# Side-chain substitutions in a minibinder against FerR

The starting design is a 91-residue minibinder that sets two helices and a strand against FerR, a ferric-dicitrate binding protein from Pedobacter.

Target sequence: MEPEHKDKTLIRKYLNHNCTPEEMKEIKRLMLVPGTQQIFDELLSENWTGLEAEENTAQLHLQKKLQQFYKKLEAEEMQHFQQKEEDERTVRSIKQRNYLRYAAVMAVIFLGLGTYGILQYKKTPVEEQIAMREILNPRGQRSRIVLPDSSAVYLGAGSRITFPEQFDANSREIELEGEAFFEVTRDAKKPFIVHTGKVQTRVLGTSFKIDAFRSRPLTVAVATGKVRVDDYTGQTGKSLAVLNPGQKVTYNQGLIKTANTEIDEISGWKDARLVFHNQSLKEITTELERWYNVEISFEHKGKAKEKISVVLQADVPLNKIMKVLAATGHFKYNITSRNVSIN

Starting binder: MNVLSDLRAGSLRVRVSSYREDGRPVFVVEFWDRGRYQRSEVTSLFDMLRVLLVVLDDRAGGDERLIEEYDELAYNVFMDAYYSFMKLEAQ

This is the structural model for those sequences.
């Protein structure tokens, strides 16, 4: 109980702006110690009660201090980096001159008659095999893939994409397992179709995110353009949703749920921005396990069920992510090689 | 959503806001640093201060001058947010 009395005195010094640099190190340590919160909350209540007693005399001083801080802040527009690029193609003319051959005229008549007969008589279906490419990202690895139509795919960790080396004349079809963000080149004559099992996501020129891990409901979220989602389980396509920018559909075993979401949250994923709204620590750490190729375990099941909301910039080392999570979620952790233990 | 504090130190910006969810306060702590963004949502003033101190100490990276500057920033953001929040609760 003597340490608690010293802790209380030190926290009071902090609230009065009287800590030395060495005392600030101890404050930072205390913020991670169980039981400190009760002491802190008690001292905040005492501090506020004392300030109410002095409110009339100190009110002008406080307002000036706040005014000074706000005046020093320059309102800077939130950067909205959307670049418009107009692509104008210059067609090169290649002219070649061919000399006519006088001796070839007789072959034209023969070809005309032969062609008519063949069209009427024989239809030999020629099956062309188009070489397929498969790209698999292991856990801990992401990649950006440029498709044959110049569309971009940001393929997530633990995800797989399969696509032909050349798209068909009538459509651009690919297969996805896991998660990806798509920036599809506009071509109204050739629909772009993402197959995720029996569900098809069809677009003409959009940017959107698909999450199609087998362990989770399918989701499709749209950043730009329009997206159609269909279910082909029953052989006849059944429309699940038509989505505009900022809309998301969730599909789970026949259940359809549509919601709105922030476009910046959808597109931010390709830049390693992980958004979690009221999600359990178990769900959050499962994403991090895949993202960083680690195993994260909980010593206490109750902790794994606790829900938090956080946005993480996951282009930094794991230990920096874990610091933020631990501070937000009130836990300790230990990283050993590829294992993380949460207490 | 009410902004309780919004301060800068160099390239770093820290904003604290609040809203209510199911009758309970939620504090939103946001950090911008040279194009990087992160956010923590917490449910107490204690957790707000903990997040501020942990994140800013990590960003100081052991630089003694930045440690002192960021400790000051954390204190000012916390006290701004604390007073603003308590005033809102008194209305």
């Amino acid at each position: 109980m003597e340490p608690e009395h010293k802790d209380k005195t030190l926290i009071r010094k902090y609230l009065n702006h009287n800590c030395t640099p060495e005392e600030m190190k101890e404050i930072k340590r205390l913020m991670l110690v169980p039981g400190t919160q009760q002491i802190f909350d008690e001292l905040l209540s005492e501090n506020w009660t004392g300030l109410e007693a002095e409110e009339n005399t100190a009110q002008l001083h406080l307002q000036k201090k706040l005014q000074q801080f706000y005046k020093k802040l320059e309102a800077e527009e939130m950067q909205h980096f959307q670049q418009k690029e107009e692509d104008e193609r210059t067609v090169r003319s290649i002219k070649q001159r061919n000399y006519l051959r006088y001796a070839a005229v007789m072959a034209v008549i023969f070809l005309g008659l032969g062609t008519y007969g063949i069209l009427q008589y024989k239809k030999t279906p020629v099956e062309e095999q188009i070489a397929m490419r498969e790209i698999l990202n292991p856990r801990g690895q992401r990649s950006r893939i440029v498709l044959p139509d110049s569309s971009a795919v940001y393929l997530g960790a633990g995800s797989r994409i399969t696509f032909p080396e050349q798209f068909d004349a009538n459509s651009r079809e690919i297969e996805l397992e896991g998660e990806a963000f798509f920036e599809v080149t506009r071509d109204a004559k050739k629909p772009f179709i993402v197959h995720t099992g029996k569900v098809q996501t069809r677009v003409l020129g959009t940017s959107f995110k698909i999450d199609a891990f087998r362990s989770r409901p399918l989701t499709v979220a749209v950043a730009t353009g329009k997206v159609r989602v269909d279910d082909y389980t029953g052989q006849t396509g059944k429309s699940l949703a038509v989505l505009n920018p900022g809309q998301k559909v969730t599909y789970n075993q026949g259940l359809i749920k549509t919601a709105n979401t922030e476009i910046d949250e959808i597109s931010g994923w390709k830049d390693a921005r992980l958004v979690f709204h009221n999600q359990s620590l178990k769900e959050i750490t499962t994403e991090l396990e895949r993202w960083y190729n680690v195993e994260i375990s909980f010593e206490h099941k109750g902790k794994a069920k606790e829900k938090i909301s956080v946005v993480l910039q996951a282009d930094v080392p794991l230990n920096k992510i874990m610091k933020v999570l631990a501070a937000t979620g009130h836990f300790k952790y230990n990283i050993t090689s590829r294992n993380v233990s949460i207490n | 959503m009410n902004v309780l504090s919004d301060l800068r130190a160099g390239s770093l910006r820290v904003r604290v806001s609040s809203y209510r969810e199911d009758g309970r306060p939620v504090f939103v702590v946001e950090f911008w640093d040279r194009g990087r963004y992160q956010r923590s949502e917490v449910t107490s003033l204690f957790d707000m201060l903990r997040v501020l101190l942990v994140v800013l100490d990590d960003r100081a990276g052991g630089d003694e001058r930045l440690i002192e500057e960021y400790d000051e920033l954390a204190y000012n953001v916390f006290m701004d947010a604390y007073y603003s929040f308590m005033k809102l609760e008194a209305q």

All structures are predicted, and each change is judged by a computed score rather than by experiment.

The binder's fourth strand pairs with a target strand, backbone to backbone, at target Ser309 and Val311. Its first helix touches both the N-terminal helices of FerR, around Met31 and Phe40, and the C-terminal region around Ala327. Its second helix lays aromatic side chains against target Tyr14, Leu44 and Trp48.

## Arg8Met, Leu45Ile, Tyr75Thr

Changing arginine 8 to methionine, leucine 45 to isoleucine and tyrosine 75 to threonine is predicted to be deleterious. Binder Tyr75 rests against target Tyr14, Leu15 and His17 and hydrogen-bonds to the Leu15 backbone, whereas the short threonine reaches only Tyr14. Binder position 8 has no stable target contact, and position 45 still meets target Leu44. Losing the ring is a plausible cause, though it is not tested alone.

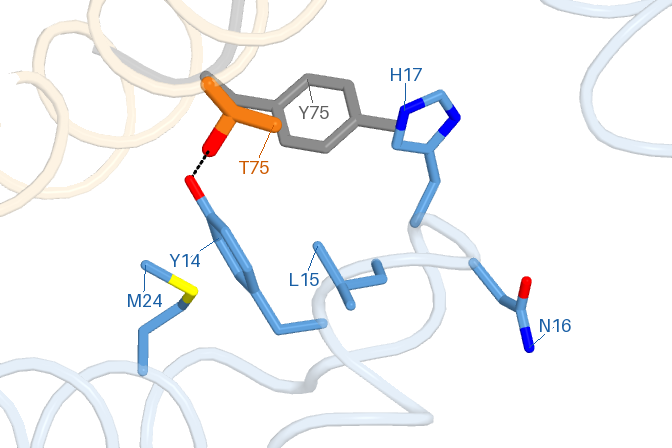
Tyrosine 75 to threonine, with the old side chain gray, the new one orange, and target residues including Tyr14, Leu15 and His17 blue. These views use one predicted model apiece and draw its polar contacts as dashes; the text counts only contacts that most of the models share.

## Arg13Ile, Tyr82Phe

Arginine 13 to isoleucine with tyrosine 82 to phenylalanine is predicted to be neutral, so the start remains the running best. Without its hydroxyl, binder residue 82 gives up hydrogen bonds to target Asn47 and the backbones of Leu44 and Trp48, but its ring lies against the latter two. Binder Tyr83 picks up a bond to Asn47, which may compensate. Position 13 stays off the interface.

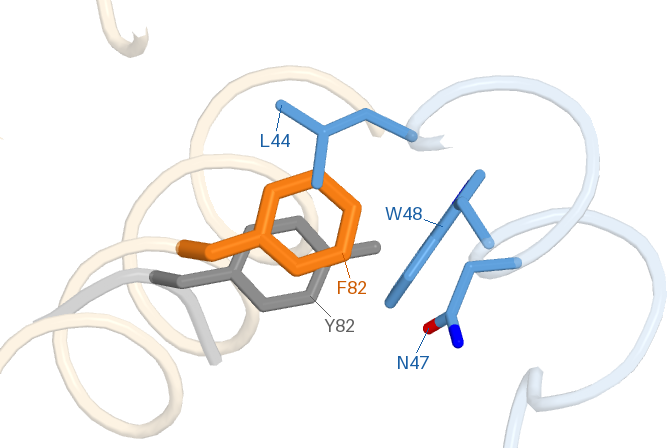
Tyrosine 82 to phenylalanine beside target Leu44, Asn47 and Trp48.

## Asp6Ser, Leu49His, Tyr75Lys

The mutant combining aspartate 6 to serine, leucine 49 to histidine and tyrosine 75 to lysine is predicted to bind more weakly. Binder His49 hydrogen-bonds to target Tyr14 but brings a polar ring against the nonpolar Met31 and Phe40, where shedding water may be costly. Binder Lys75 keeps the tyrosine's neighbours with different hydrogen bonds, and position 6 makes no lasting target contact.

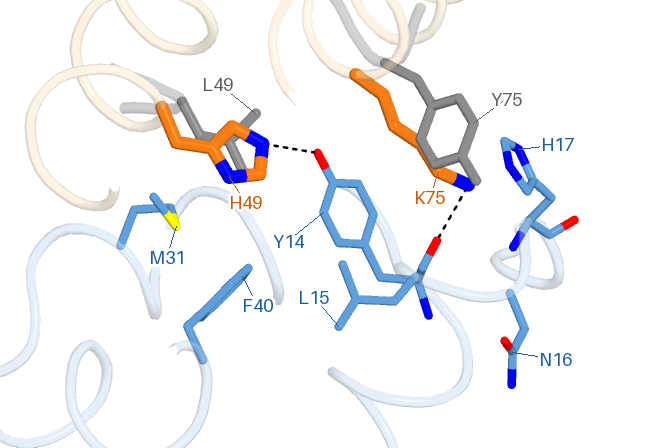
Tyrosine 75 to lysine and leucine 49 to histidine among target Tyr14, His17, Met31 and Phe40.

## Arg50Lys, Tyr75Lys

With arginine 50 to lysine and tyrosine 75 to lysine, predicted affinity is essentially unchanged, and neither is kept. Binder Arg50 hydrogen-bonds to target His330 and the backbones of Met31 and Ala327. Lysine loses these bonds but still touches Met31 and Ala327 in a shifted pose. Binder Lys75 is tolerated here, which casts suspicion on His49 in the previous mutant.

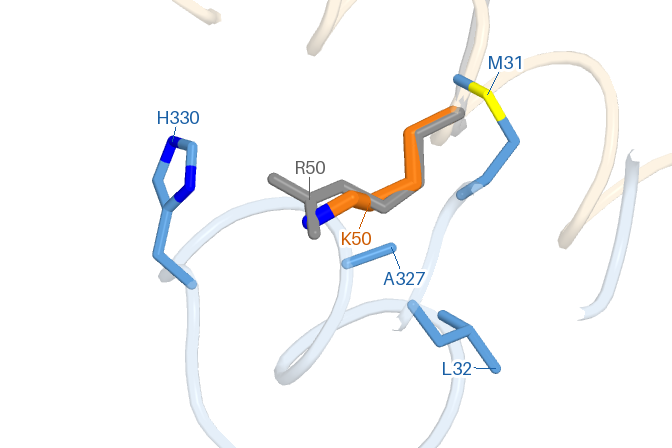
Arginine 50 to lysine with target Met31, Leu32, Ala327 and His330.

## Leu7Glu, Ala74Tyr

Leucine 7 to glutamate plus alanine 74 to tyrosine is level with the running best by the score and is set aside. The pose moves, and binder residue 7 trades its packing against target Phe69 for a glancing contact with Lys72. Despite its size, binder Tyr74 only grazes target Tyr14 and Met31. Neither position appears to anchor the complex.

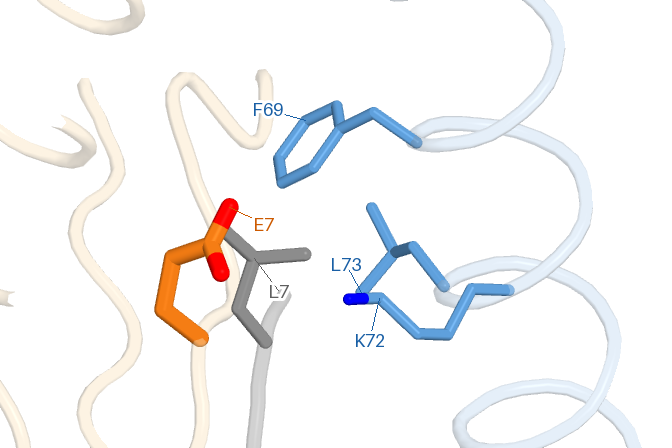
Leucine 7 to glutamate near target Phe69, Lys72 and Leu73.

## Ser40Ala, Phe46His

Predicted affinity increases with serine 40 to alanine and phenylalanine 46 to histidine, and this mutant becomes the running best. Binder Ala40 still touches target Thr328 but cannot hydrogen-bond to it. Binder His46 keeps target Met31, Gln37 and Phe40 while releasing Thr36 and His330. These local losses do not explain the gain. It may come from the strand, where binder Tyr37 adds a backbone hydrogen bond to target Gln313 and binder Gln38 settles against the same residue.

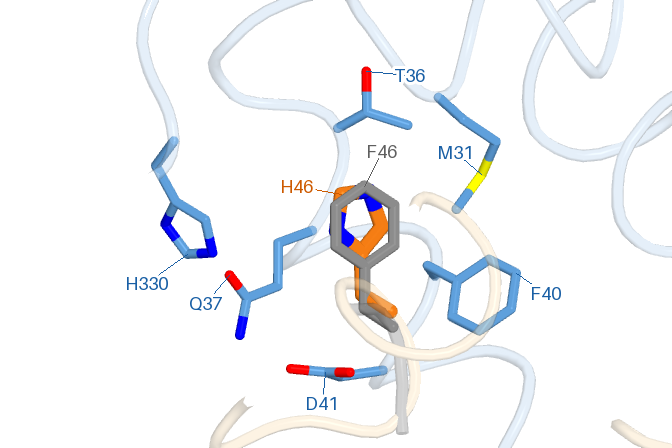
Phenylalanine 46 to histidine among target Met31, Thr36, Gln37, Phe40 and His330.

## Leu7Gly, Asp58Asn, Gly61Asp

Adding leucine 7 to glycine, aspartate 58 to asparagine and glycine 61 to aspartate gives a mutant predicted to bind more tightly, and all three carry forward. Binder Asp58 forms salt bridges with target Lys320 and Lys323. Asn58 instead makes backbone-mediated hydrogen bonds with Lys320, while the new Asp61 supplies a salt bridge from the binder's loop. Holding this lysine by both backbone and charge may account for the gain. Position 7 has no stable target contact on either side of this change.

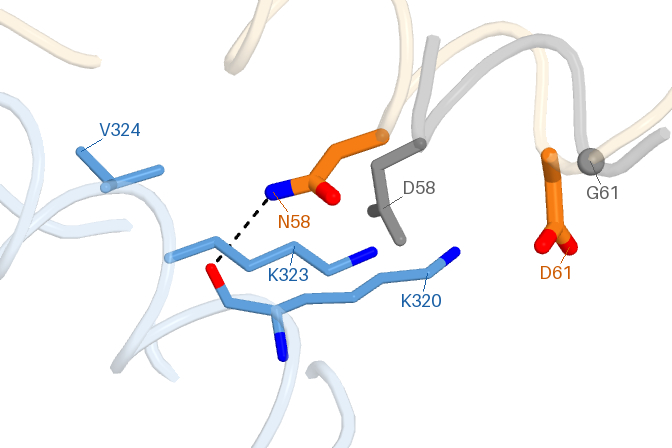
Aspartate 58 to asparagine and glycine 61 to aspartate beside target Lys320, Lys323 and Val324.

## Leu45Phe, Asp61Ile, Asp71Ser

Together, leucine 45 to phenylalanine, aspartate 61 to isoleucine and aspartate 71 to serine are expected to hurt badly. Binder Ile61 loses the salt bridge to target Lys320. Binder Ser71 offers target Lys28 a hydrogen bond in place of a salt bridge and no longer touches Met24. Since binder Phe45 still meets target Leu44, the lost charge pairs are the likelier cause.

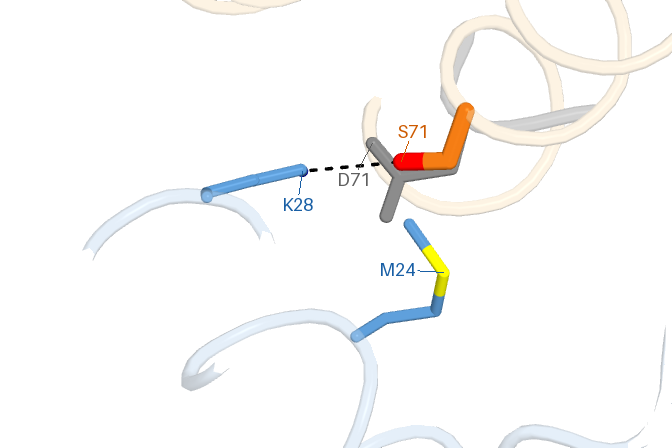
Aspartate 71 to serine with target Met24 and Lys28.

## Val54Ile, Asp61Arg

Predicted affinity decreases sharply with valine 54 to isoleucine and aspartate 61 to arginine. Binder Arg61 puts a positive charge near target Lys320, probably turning attraction into repulsion. The bulkier binder Ile54 exchanges target Ala327 for Leu32, and binder Arg50 loses its contact with Leu32 and its bond to the Ala327 backbone, so crowding may contribute too.

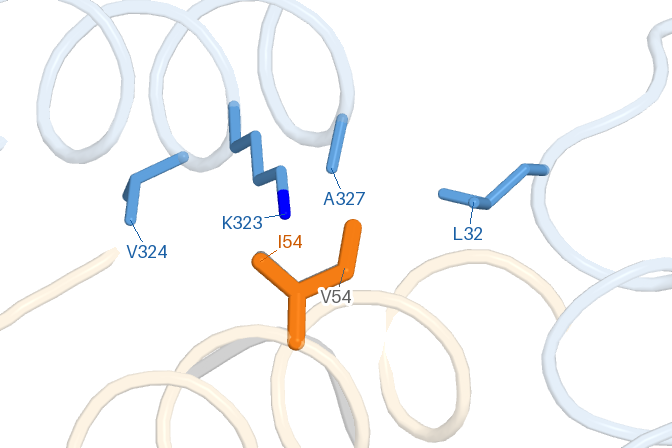
Valine 54 to isoleucine near target Leu32, Lys323, Val324 and Ala327, with the old binder laid onto the new pose.

## Arg36Tyr, Arg50Ile, Phe78Leu

The mutant with arginine 36 to tyrosine, arginine 50 to isoleucine and phenylalanine 78 to leucine is inferior by the score. Binder Tyr36 forfeits a salt bridge to target Asp315. Binder Ile50 preserves the packing, but its side chain cannot bond to the target's Met31 and Ala327 backbones. Binder Leu78 reaches target Phe40 but not Leu44. Any of these losses could matter.

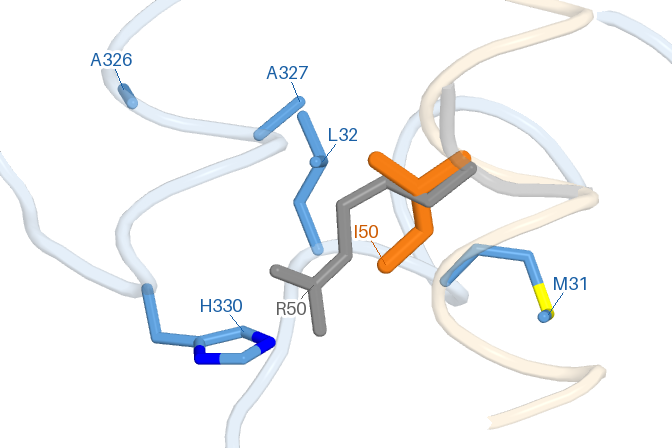
Arginine 50 to isoleucine among target Met31, Leu32 and Ala327.

## Leu49Val, Arg50Tyr, Ala74Met

Changing leucine 49 to valine, arginine 50 to tyrosine and alanine 74 to methionine is predicted to be strongly deleterious. The shorter binder Val49 loses target Tyr14, which binder Met74 only brushes. Binder Tyr50 leaves target Ala327 for Arg133 and the Val146 backbone, and binder Val54 also parts from Ala327. The first helix seems to bridge the two target regions less well.

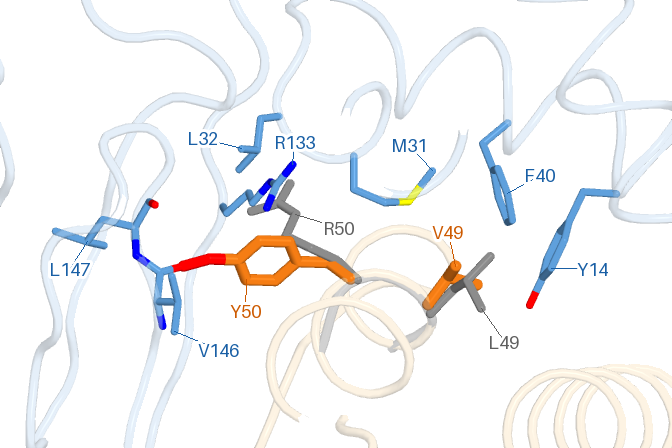
Arginine 50 to tyrosine and leucine 49 to valine near target Tyr14, Met31, Arg133 and Val146, with the old binder superposed on the new pose.

## His46Phe, Asn58Asp, Tyr82Phe

Histidine 46 to phenylalanine, asparagine 58 to aspartate and tyrosine 82 to phenylalanine are jointly expected to hurt. Binder Phe46 regains target Thr36, and binder Phe82 again lacks the hydroxyl's bonds. Binder Asp58 recovers its salt bridges but loses the backbone-mediated bonds with target Lys320. Phe82 was tolerated earlier, so position 58 is a reasonable suspect, although the background differs.

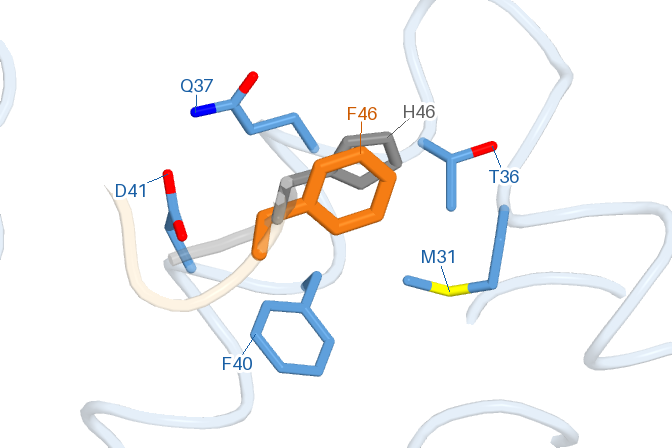
Histidine 46 to phenylalanine beside target Met31, Thr36, Gln37 and Phe40.

## Glu41Asp, His46Phe

Glutamate 41 to aspartate with histidine 46 to phenylalanine leaves predicted affinity about where it is, and the running best stands. Binder residue 41 pairs with target Ser309 through its backbone, which the shorter side chain preserves. Binder Phe46 again adds target Thr36. Its tolerance here suggests that position 46 drives neither the preceding loss nor the earlier gain that came with Ala40.

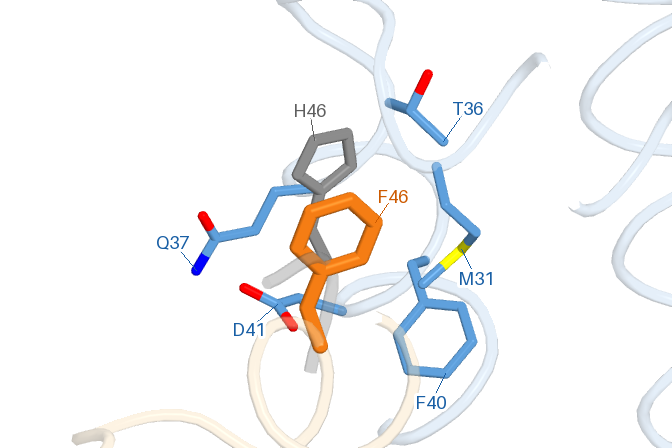
Histidine 46 to phenylalanine with target Met31, Thr36, Gln37, Phe40 and Asp41.

## Leu12Val, Gln38Leu

Leucine 12 to valine with glutamine 38 to leucine is predicted to be neutral and is not retained. Binder position 12 lies off the interface. Binder residue 38 moves from target Gln313 to the nonpolar Val324, while binder Gly35 loses its backbone bond to target Arg273, apparently an even trade.

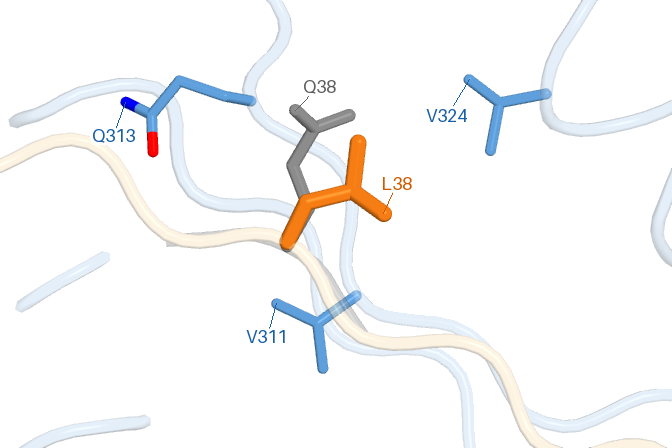
Glutamine 38 to leucine near target Val311, Gln313 and Val324.

## The overall best and what FerR favors

The best design, far superior to the start by the score and with a confidently predicted interface, carries leucine 7 to glycine, serine 40 to alanine, phenylalanine 46 to histidine, aspartate 58 to asparagine and glycine 61 to aspartate.

Final binder: MNVLSDGRAGSLRVRVSSYREDGRPVFVVEFWDRGRYQRAEVTSLHDMLRVLLVVLDNRADGDERLIEEYDELAYNVFMDAYYSFMKLEAQ

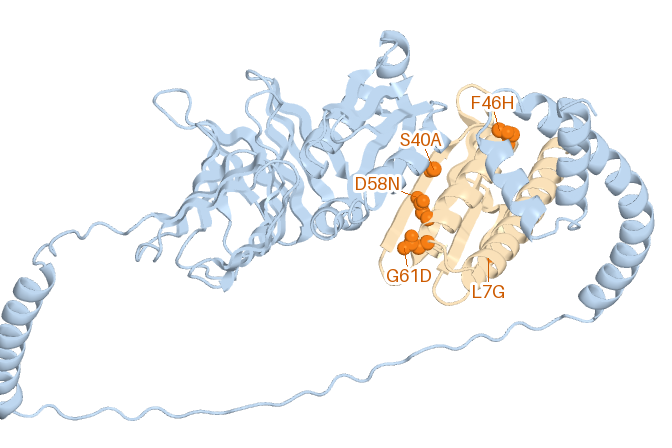
The final complex, with the target pale blue, the binder pale orange and side chains that differ from the start as orange spheres.

Because the substitutions come in groups, preferences at single positions are inferences. The predictions favor acidic binder residues facing the target's lysines: Asp61, supported by Asn58, at Lys320, and Asp57 and Asp71 at Lys28. They also favor backbone pairing along target Ser309 to Gln313, with alanine at binder position 40 and some freedom at 38 and 41.

On the binder's helices, they favor a ring at 46, leucine at 49, a long positive side chain at 50, valine at 54 and aromatics at 78 and 82. Position 75 appears to want enough length to reach target His17. The changes to avoid are those seen in the largest predicted losses: removing the acids at 61 and 71, placing a positive charge at 61 alongside a bulkier 54, and putting tyrosine at 50 while shortening 49.